We start with a minibinder of 72 residues, modelled with two helices lying against a largely helical surface of its target, protein GrpE from the DPANN group.

Here is the target: MKKDLKKKEKTEELTILLKKVQADFENYKKRVEKEKSEFTQFASQELIKKLLPLLDSFQLALSHDGNHEEFKKGVELIYSQLWQTLESEGLKQIDALDKPFDPFFHEALMQEESEKPENTVIEELQKGFMLKDNVVRPTKVKIAKKKKEEKK

And here is the starting design: NSSKKDIDDPKTRRELRKLYLNARKDAFDFIDAYDEFKKKGSEKAYKNIKKAAHNLEKSLIKLVIELTEIFN

Predicted starting complex, target first:
């Protein structure tokens, strides 16, 4: 009887350990599959085909050393091509101007007294980006602080 | 041809992820520098966008080389 109770306790301990190991392995598998999925989204021959013309545009623009006007034209082309490539890969800009401050999408660096409602974004200081549904960089913003009423 | 890397190799995936994240950071820096260049047009802004363009070109070349070794 005492032996049977001790054996039962050992079996329960082993069962708990096995369930823990199984859970740990399942969590590891999920993490590995997530990493592979995220990874294969940007590793393709299609991305190579998009990047080669962009590199040609860089080479051309940077070859105009000292010519500001030709460099400006080249940089504008690169910027347009870069955005086309990034958008086709799921990148979106986080537009914050004139919206209520939201710490999920925005990072407030400054407050300034304004006629706009309190906590309204009044200036974008740095562009923020989403990749599909994930914020990869919040928009850095200046937000409104309501002026205090003057005393009579 | 015979030096093709395997996308299923974890080392290859880690290397490509590092190159991708570097290129993405440089792309964001270029966008920021372009915005400043468009706003101000100063010599400082010109120098900054030129440097950002060089940095992004270098990181993109590294990324394309790695992708080519994997898929070609």
């Amino acid at each position: 009887m005492k032996k049977d109770l001790k054996k039962k306790e050992k079996t329960e301990e082993l069962t708990i350990l096995l369930k823990k190991v199984q859970a740990d392995f399942e969590n590891y598998k999920k993490r590995v599959e997530k990493e592979k999925s995220e990874f294969t989204q940007f590793a393709s021959q299609e991305l190579i085909k998009k990047l080669l013309p962009l590199l040609d545009s860089f080479q051309l623009a940077l070859s105009h050393d000292g010519n500001h006007e030709e460099f400006k034209k080249g940089v504008e082309l690169i910027y347009s091509q870069l955005w086309q490539t990034l958008e086709s890969e799921g990148l979106k800009q986080i537009d914050a101007l004139d919206k209520p401050f939201d710490p999920f999408f925005h990072e407030a660096l400054m407050q300034e007294e304004s006629e706009k409602p309190e906590n309204t974004v009044i200036e974008e200081l740095q562009k923020g980006f989403m990749l599909k549904d994930n914020v990869v960089r919040p928009t850095k913003v200046k937000i409104a602080k309501k002026k205090k009423e003057e005393k009579k | 041809n015979s030096s093709k890397k395997d996308i299923d190799d974890p080392k290859t995936r880690r290397e490509l992820r590092k190159l991708y994240l570097n290129a993405r950071k440089d792309a964001f820096d270029f966008i920021d520098a372009y915005d400043e260049f468009k706003k101000k047009g100063s010599e400082k802004a010109y120098k900054n966008i030129k440097k950002a363009a060089h940095n992004l070109e270098k990181s993109l070349i590294k990324l394309v080389i790695e992708l080519t070794e994997i898929f070609n």

On the binder's first helix, Phe30, Ile31 and Tyr34 gather around target Tyr79, while Phe28 and Asp32 reach the target's strands. The second helix runs from binder Tyr46, beside target His68, to binder Phe71, beside target Ser44. Every structure here, and every verdict on whether a mutation helps, hurts or leaves binding alone, is computed rather than measured. We compare each mutant with the parent, meaning the best design so far.

Introduce Leu67Met and what you get is no real shift in predicted binding. Near the end of the second helix, leucine rests against target Ala43, Leu47 and Ile48, and methionine meets the same residues. This patch seems content with either medium-sized nonpolar side chain, and we keep the leucine.

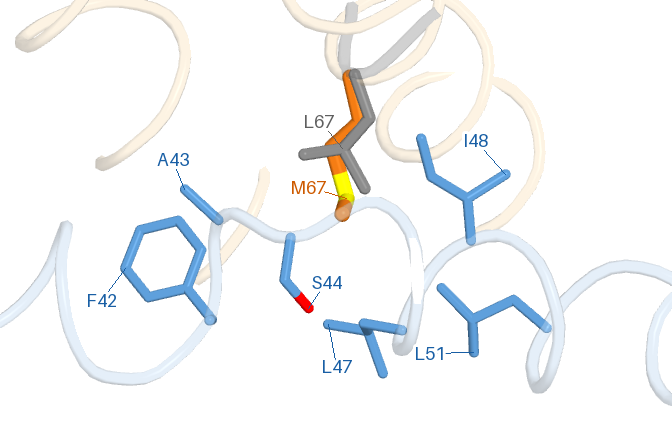
Leu67Met near target Ala43, Leu47 and Ile48, with the old side chain in gray, the new one in orange and target residues in blue. Throughout, dashed lines are the polar contacts of just the one model drawn; the discussion ignores those that don't recur across predictions.

The binder bearing Leu60Trp is predicted to engage the target far less tightly than the parent does. Leucine, midway along the second helix, nestles against target Leu54 and Leu55. With tryptophan, the binder cannot be placed reliably, perhaps because the double ring is too bulky for the space between the helices.

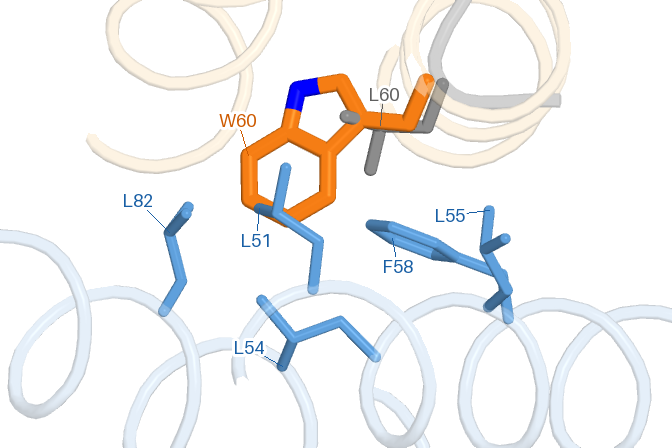
Leu60Trp beside target Leu54, Leu55 and Phe58.

Carrying Asp32Pro, the modelled complex appears far less stable than the parent's. This first-helix aspartate makes a hydrogen bond to target Gln126 and a salt bridge with target Arg137, and the mutant has no dependable binding geometry. Proline removes the charge and also tends to disrupt helices, so either effect could be responsible.

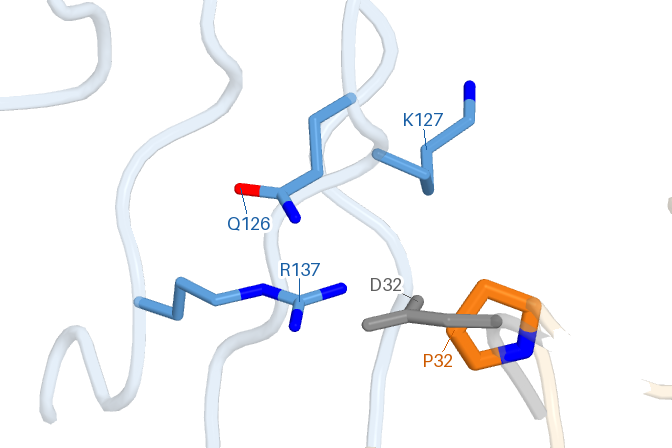
Asp32Pro with target Gln126, Lys127 and Arg137.

For Ile31His, the prediction is a much looser binder than the parent. Isoleucine reaches from the first helix into a hydrophobic cluster of target Tyr79, Leu82, Trp83 and Phe129. Where the mutant sits is uncertain, but burying a polar ring among those side chains is plausibly costly.

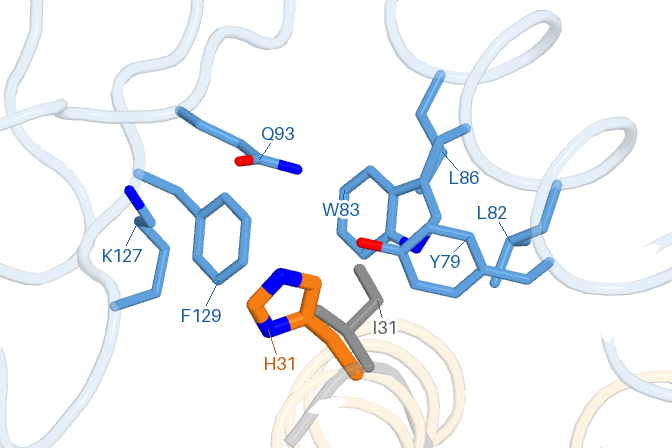
Ile31His among target Tyr79, Leu82, Trp83 and Phe129.

Make the Tyr46Phe mutation and computed binding stays about where it was. Early in the second helix, either ring lies against target His68 and Phe71, which suggests that the hydroxyl adds little. Our parent is still the starting design.

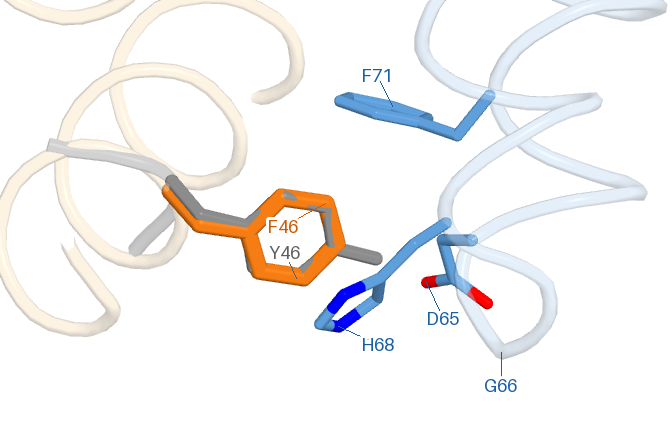
Tyr46Phe next to target His68 and Phe71.

The binder with Ile61Ser is expected to hold the target more tightly than the parent does. Isoleucine on the second helix leans on target Leu55, whereas serine only grazes it. Over on the first helix, binder Phe30 picks up target Phe58 and Val75. Trimming a branched side chain may let the binder settle better elsewhere, and this mutant becomes the parent.

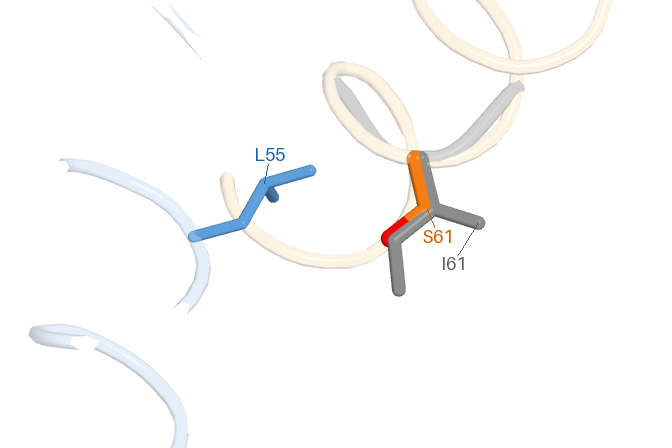
Ile61Ser opposite target Leu55.

With Asp32Glu, the computed complex looks far less stable than the parent's. The charge is unchanged, yet the aspartate's links to target Gln126 and Arg137 give way to an uncertain placement. Glutamate is just one methylene longer, so this polar site appears to care about reach as well as charge.

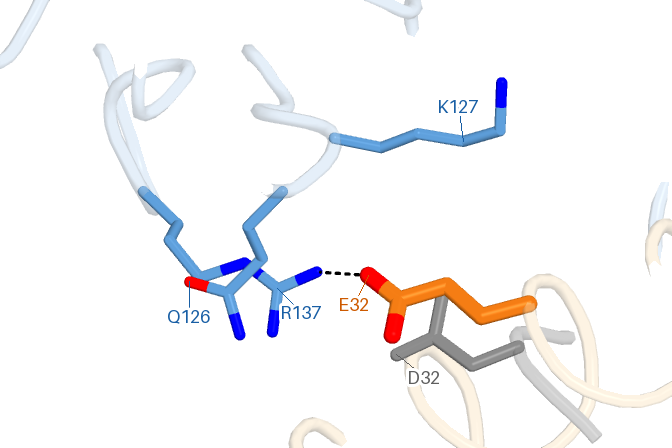
Asp32Glu alongside target Gln126, Lys127 and Arg137.

Tyr20Asp gives a binder predicted to be looser than the parent. The tyrosine, on the first helix, touches target Phe42, while aspartate finds no lasting partner. Binder Arg24, Phe28 and Phe30 also lose target Val136, Leu91 and Phe58, respectively. A short, charged group is probably a poor neighbor for that aromatic surface, and the disturbance seems to travel along the helix.

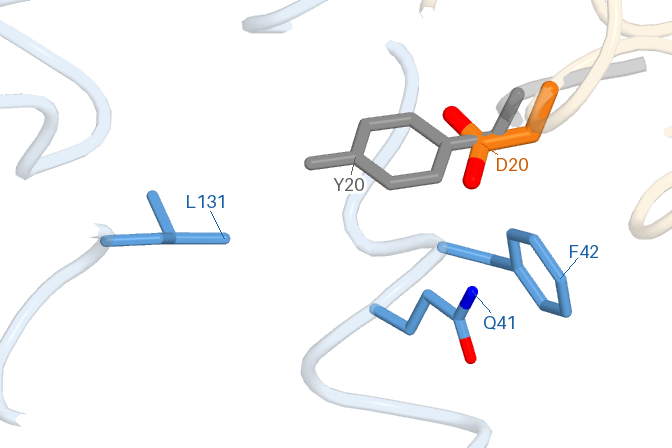
Tyr20Asp near target Gln41, Phe42 and Leu131.

Put in Asp32Tyr and you get a steep decline in predicted binding. No trustworthy arrangement emerges to replace the aspartate's hold on target Gln126 and Arg137. A neutral ring cannot form that salt bridge, and all three replacements fit the idea that this site needs a short acidic side chain.

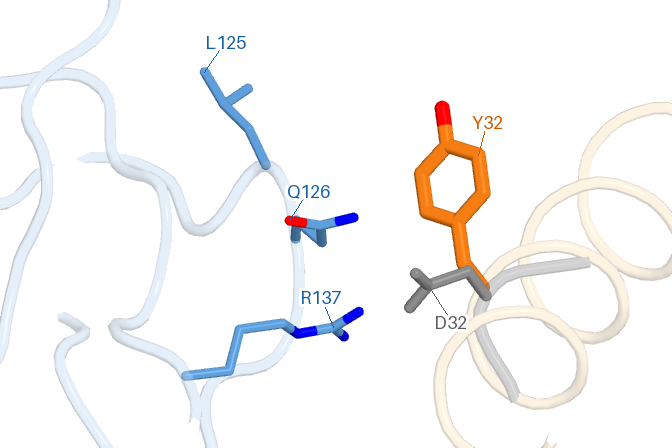
Asp32Tyr laid onto the parent's pose, with target Leu125, Gln126 and Arg137.

The binder bearing Phe30Val is modelled as gripping far less tightly than the parent. From the first helix, phenylalanine spans target Phe58, Val75, Ile78, Tyr79 and Leu82, whereas the mutant's position on the target is unresolved. Valine is hydrophobic too, but presumably too small to fill so broad a hollow.

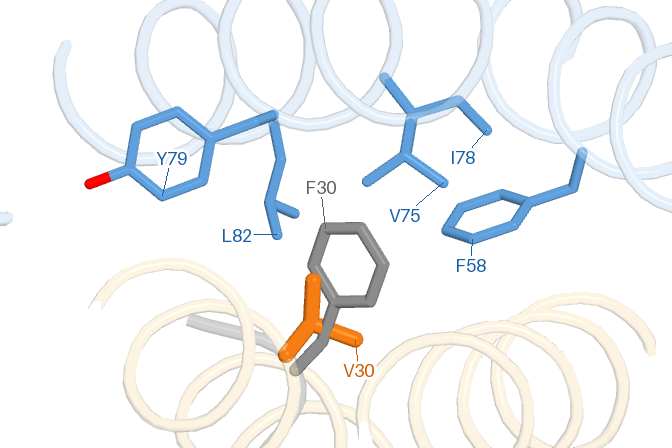
Phe30Val amid target Phe58, Val75, Ile78, Tyr79 and Leu82.

Carrying Glu57Tyr, the predicted complex appears more stable than the parent's. Glutamate on the second helix lies against target Phe58 and Leu62, and tyrosine keeps both while adding Leu55 and Gln59. An aromatic ring likely suits this mostly nonpolar stretch better than a carboxylate does. The gain comes even though binder Tyr20 loses target Phe42, binder Phe30 loses target Phe58, and binder Lys38 gives up its salt bridge to target Glu76. We carry Tyr57 forward with Ser61.

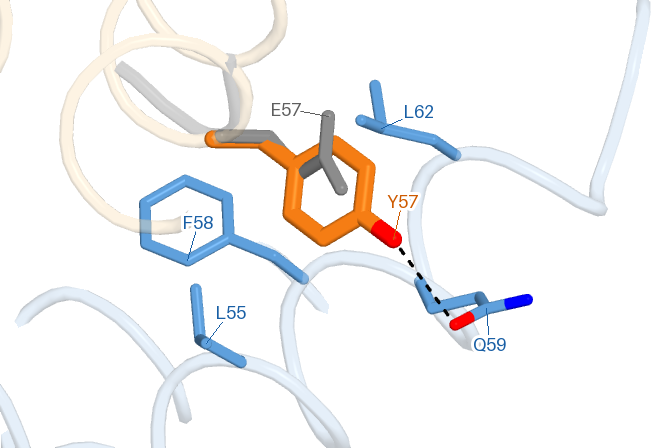
Glu57Tyr facing target Leu55, Phe58, Gln59 and Leu62.

For Phe37Leu, the prediction is a tighter binder than the parent. Phenylalanine, late in the first helix, touches target Lys72, while leucine has no consistent contact with the target. Elsewhere, binder Glu43 gains a hydrogen bond to target His68. That may reflect a local readjustment, though the contacts do not fully explain the gain. Leu37 joins the parent.

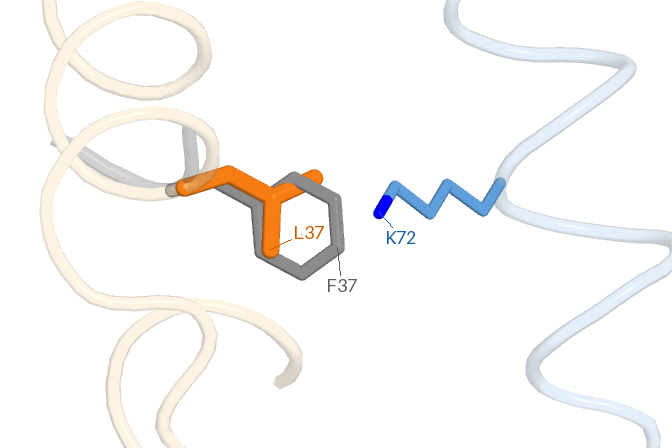
Phe37Leu and target Lys72.

Introduce Tyr46Met and expected binding hardly moves. In the current parent, tyrosine meets target His68 and Lys72; methionine keeps Lys72 and trades His68 for target Phe71. Taken with the phenylalanine mutant, this suggests that several sizeable side chains can serve here, with or without a ring. Tyrosine stays.

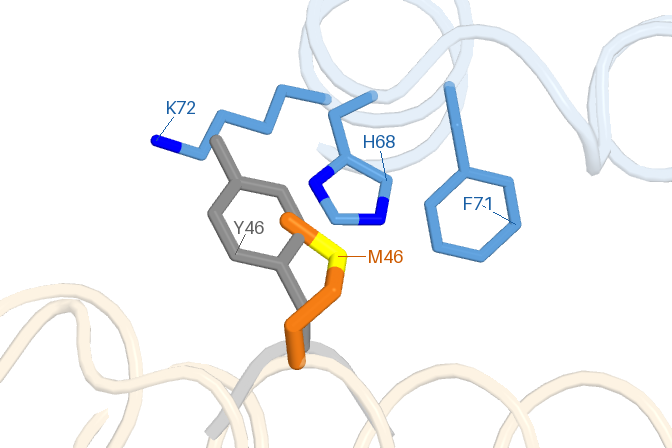
Tyr46Met beside target His68, Phe71 and Lys72.

The binder with Tyr34Asn is predicted to hold on far less tightly than the parent. This first-helix tyrosine covers target Val75, Glu76 and Tyr79, but asparagine reaches only Tyr79. Binder Glu43 also loses target His68, and binder Phe71 loses target Gln41. New contacts from binder Arg13, Tyr20 and Leu60 apparently cannot make up for the missing ring.

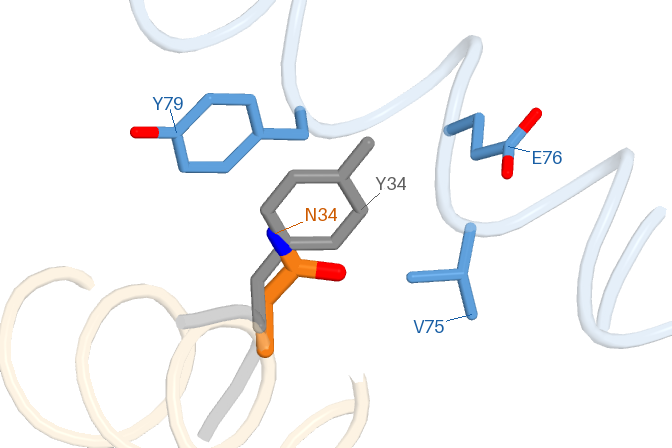
Tyr34Asn with target Val75, Glu76 and Tyr79.

With Tyr57Thr, the modelled complex looks much less stable than the parent's. Tyrosine here stretches across target Leu55, Phe58 and Leu62, and threonine retains only Phe58. Binder Phe30 and Leu60 regain target Phe58 and Leu55, respectively, while binder Glu43 loses its hydrogen bond. Threonine is uncharged too, so tyrosine's earlier advantage over glutamate probably owes much to the surface it covers.

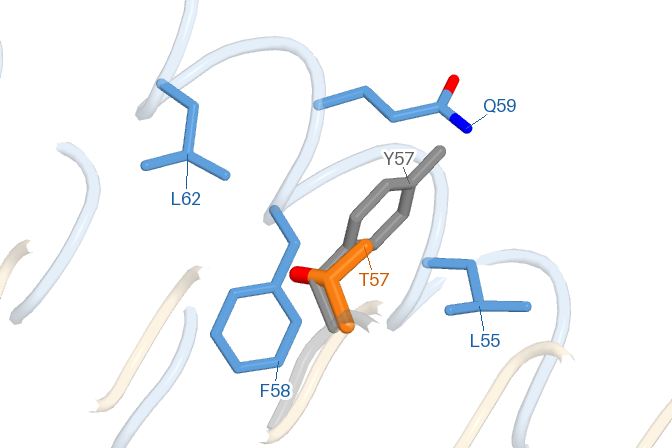
Tyr57Thr near target Leu55, Phe58, Gln59 and Leu62.

For Ala27Met, the computed outcome is a far looser binder than the parent. Alanine on the first helix sits against target Leu82, and methionine extends to Leu86 as well. Binder Leu60 gains target Leu55, but binder Phe28 loses target Leu91 and binder Glu43 loses target His68. The longer side chain may be wedging apart a close fit, so we keep alanine.

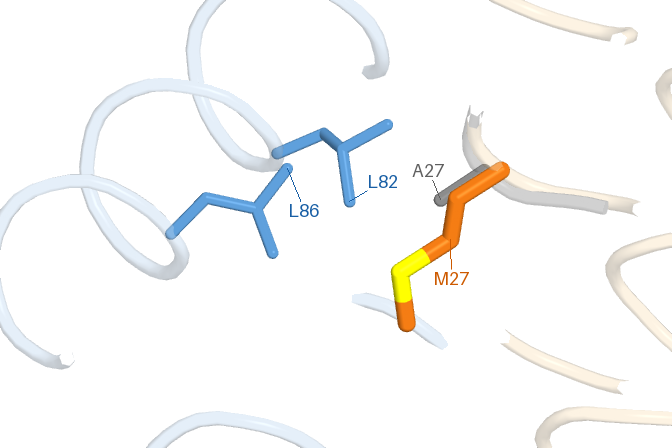
Ala27Met next to target Leu82 and Leu86.

The best design overall is Phe37Leu/Glu57Tyr/Ile61Ser, which has a confidently modelled interface and is predicted to bind far better than the start.

Here is its sequence: NSSKKDIDDPKTRRELRKLYLNARKDAFDFIDAYDELKKKGSEKAYKNIKKAAHNLYKSLSKLVIELTEIFN

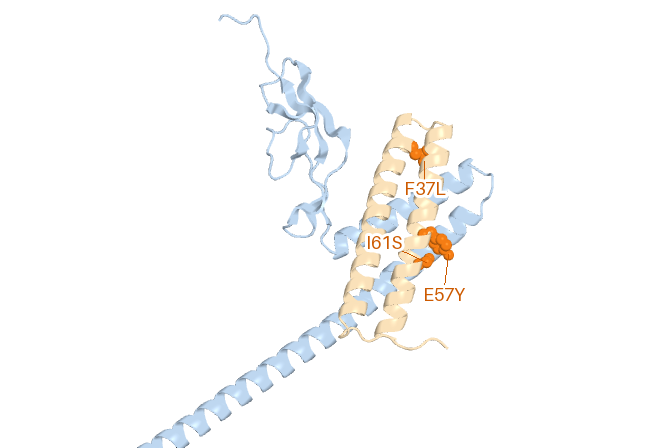
The whole final complex, with the target in pale blue, the binder in pale orange and the Phe37Leu/Glu57Tyr/Ile61Ser side chains as orange spheres.

So what does this target want? On the binder's first helix, the predictions favor broad rings at 30 and 34 and a nonpolar side chain at 31, covering the surface around target Tyr79. Beside them they favor a small alanine at 27 and an aspartate at 32, paired with target Gln126 and Arg137. On the second helix they favor tyrosine at 57 across target Leu55, Phe58 and Leu62, with leucine at 60 and a small serine at 61. Toward the edges, leucine is preferred to phenylalanine at binder position 37, while 46 and 67 tolerate the hydrophobic replacements tried.

What the predictions discourage in the binder is extra bulk at 27 or 60, small side chains at 30, 34 or 57, histidine at 31, aspartate at 20, and exchanging Asp32, even for another acid.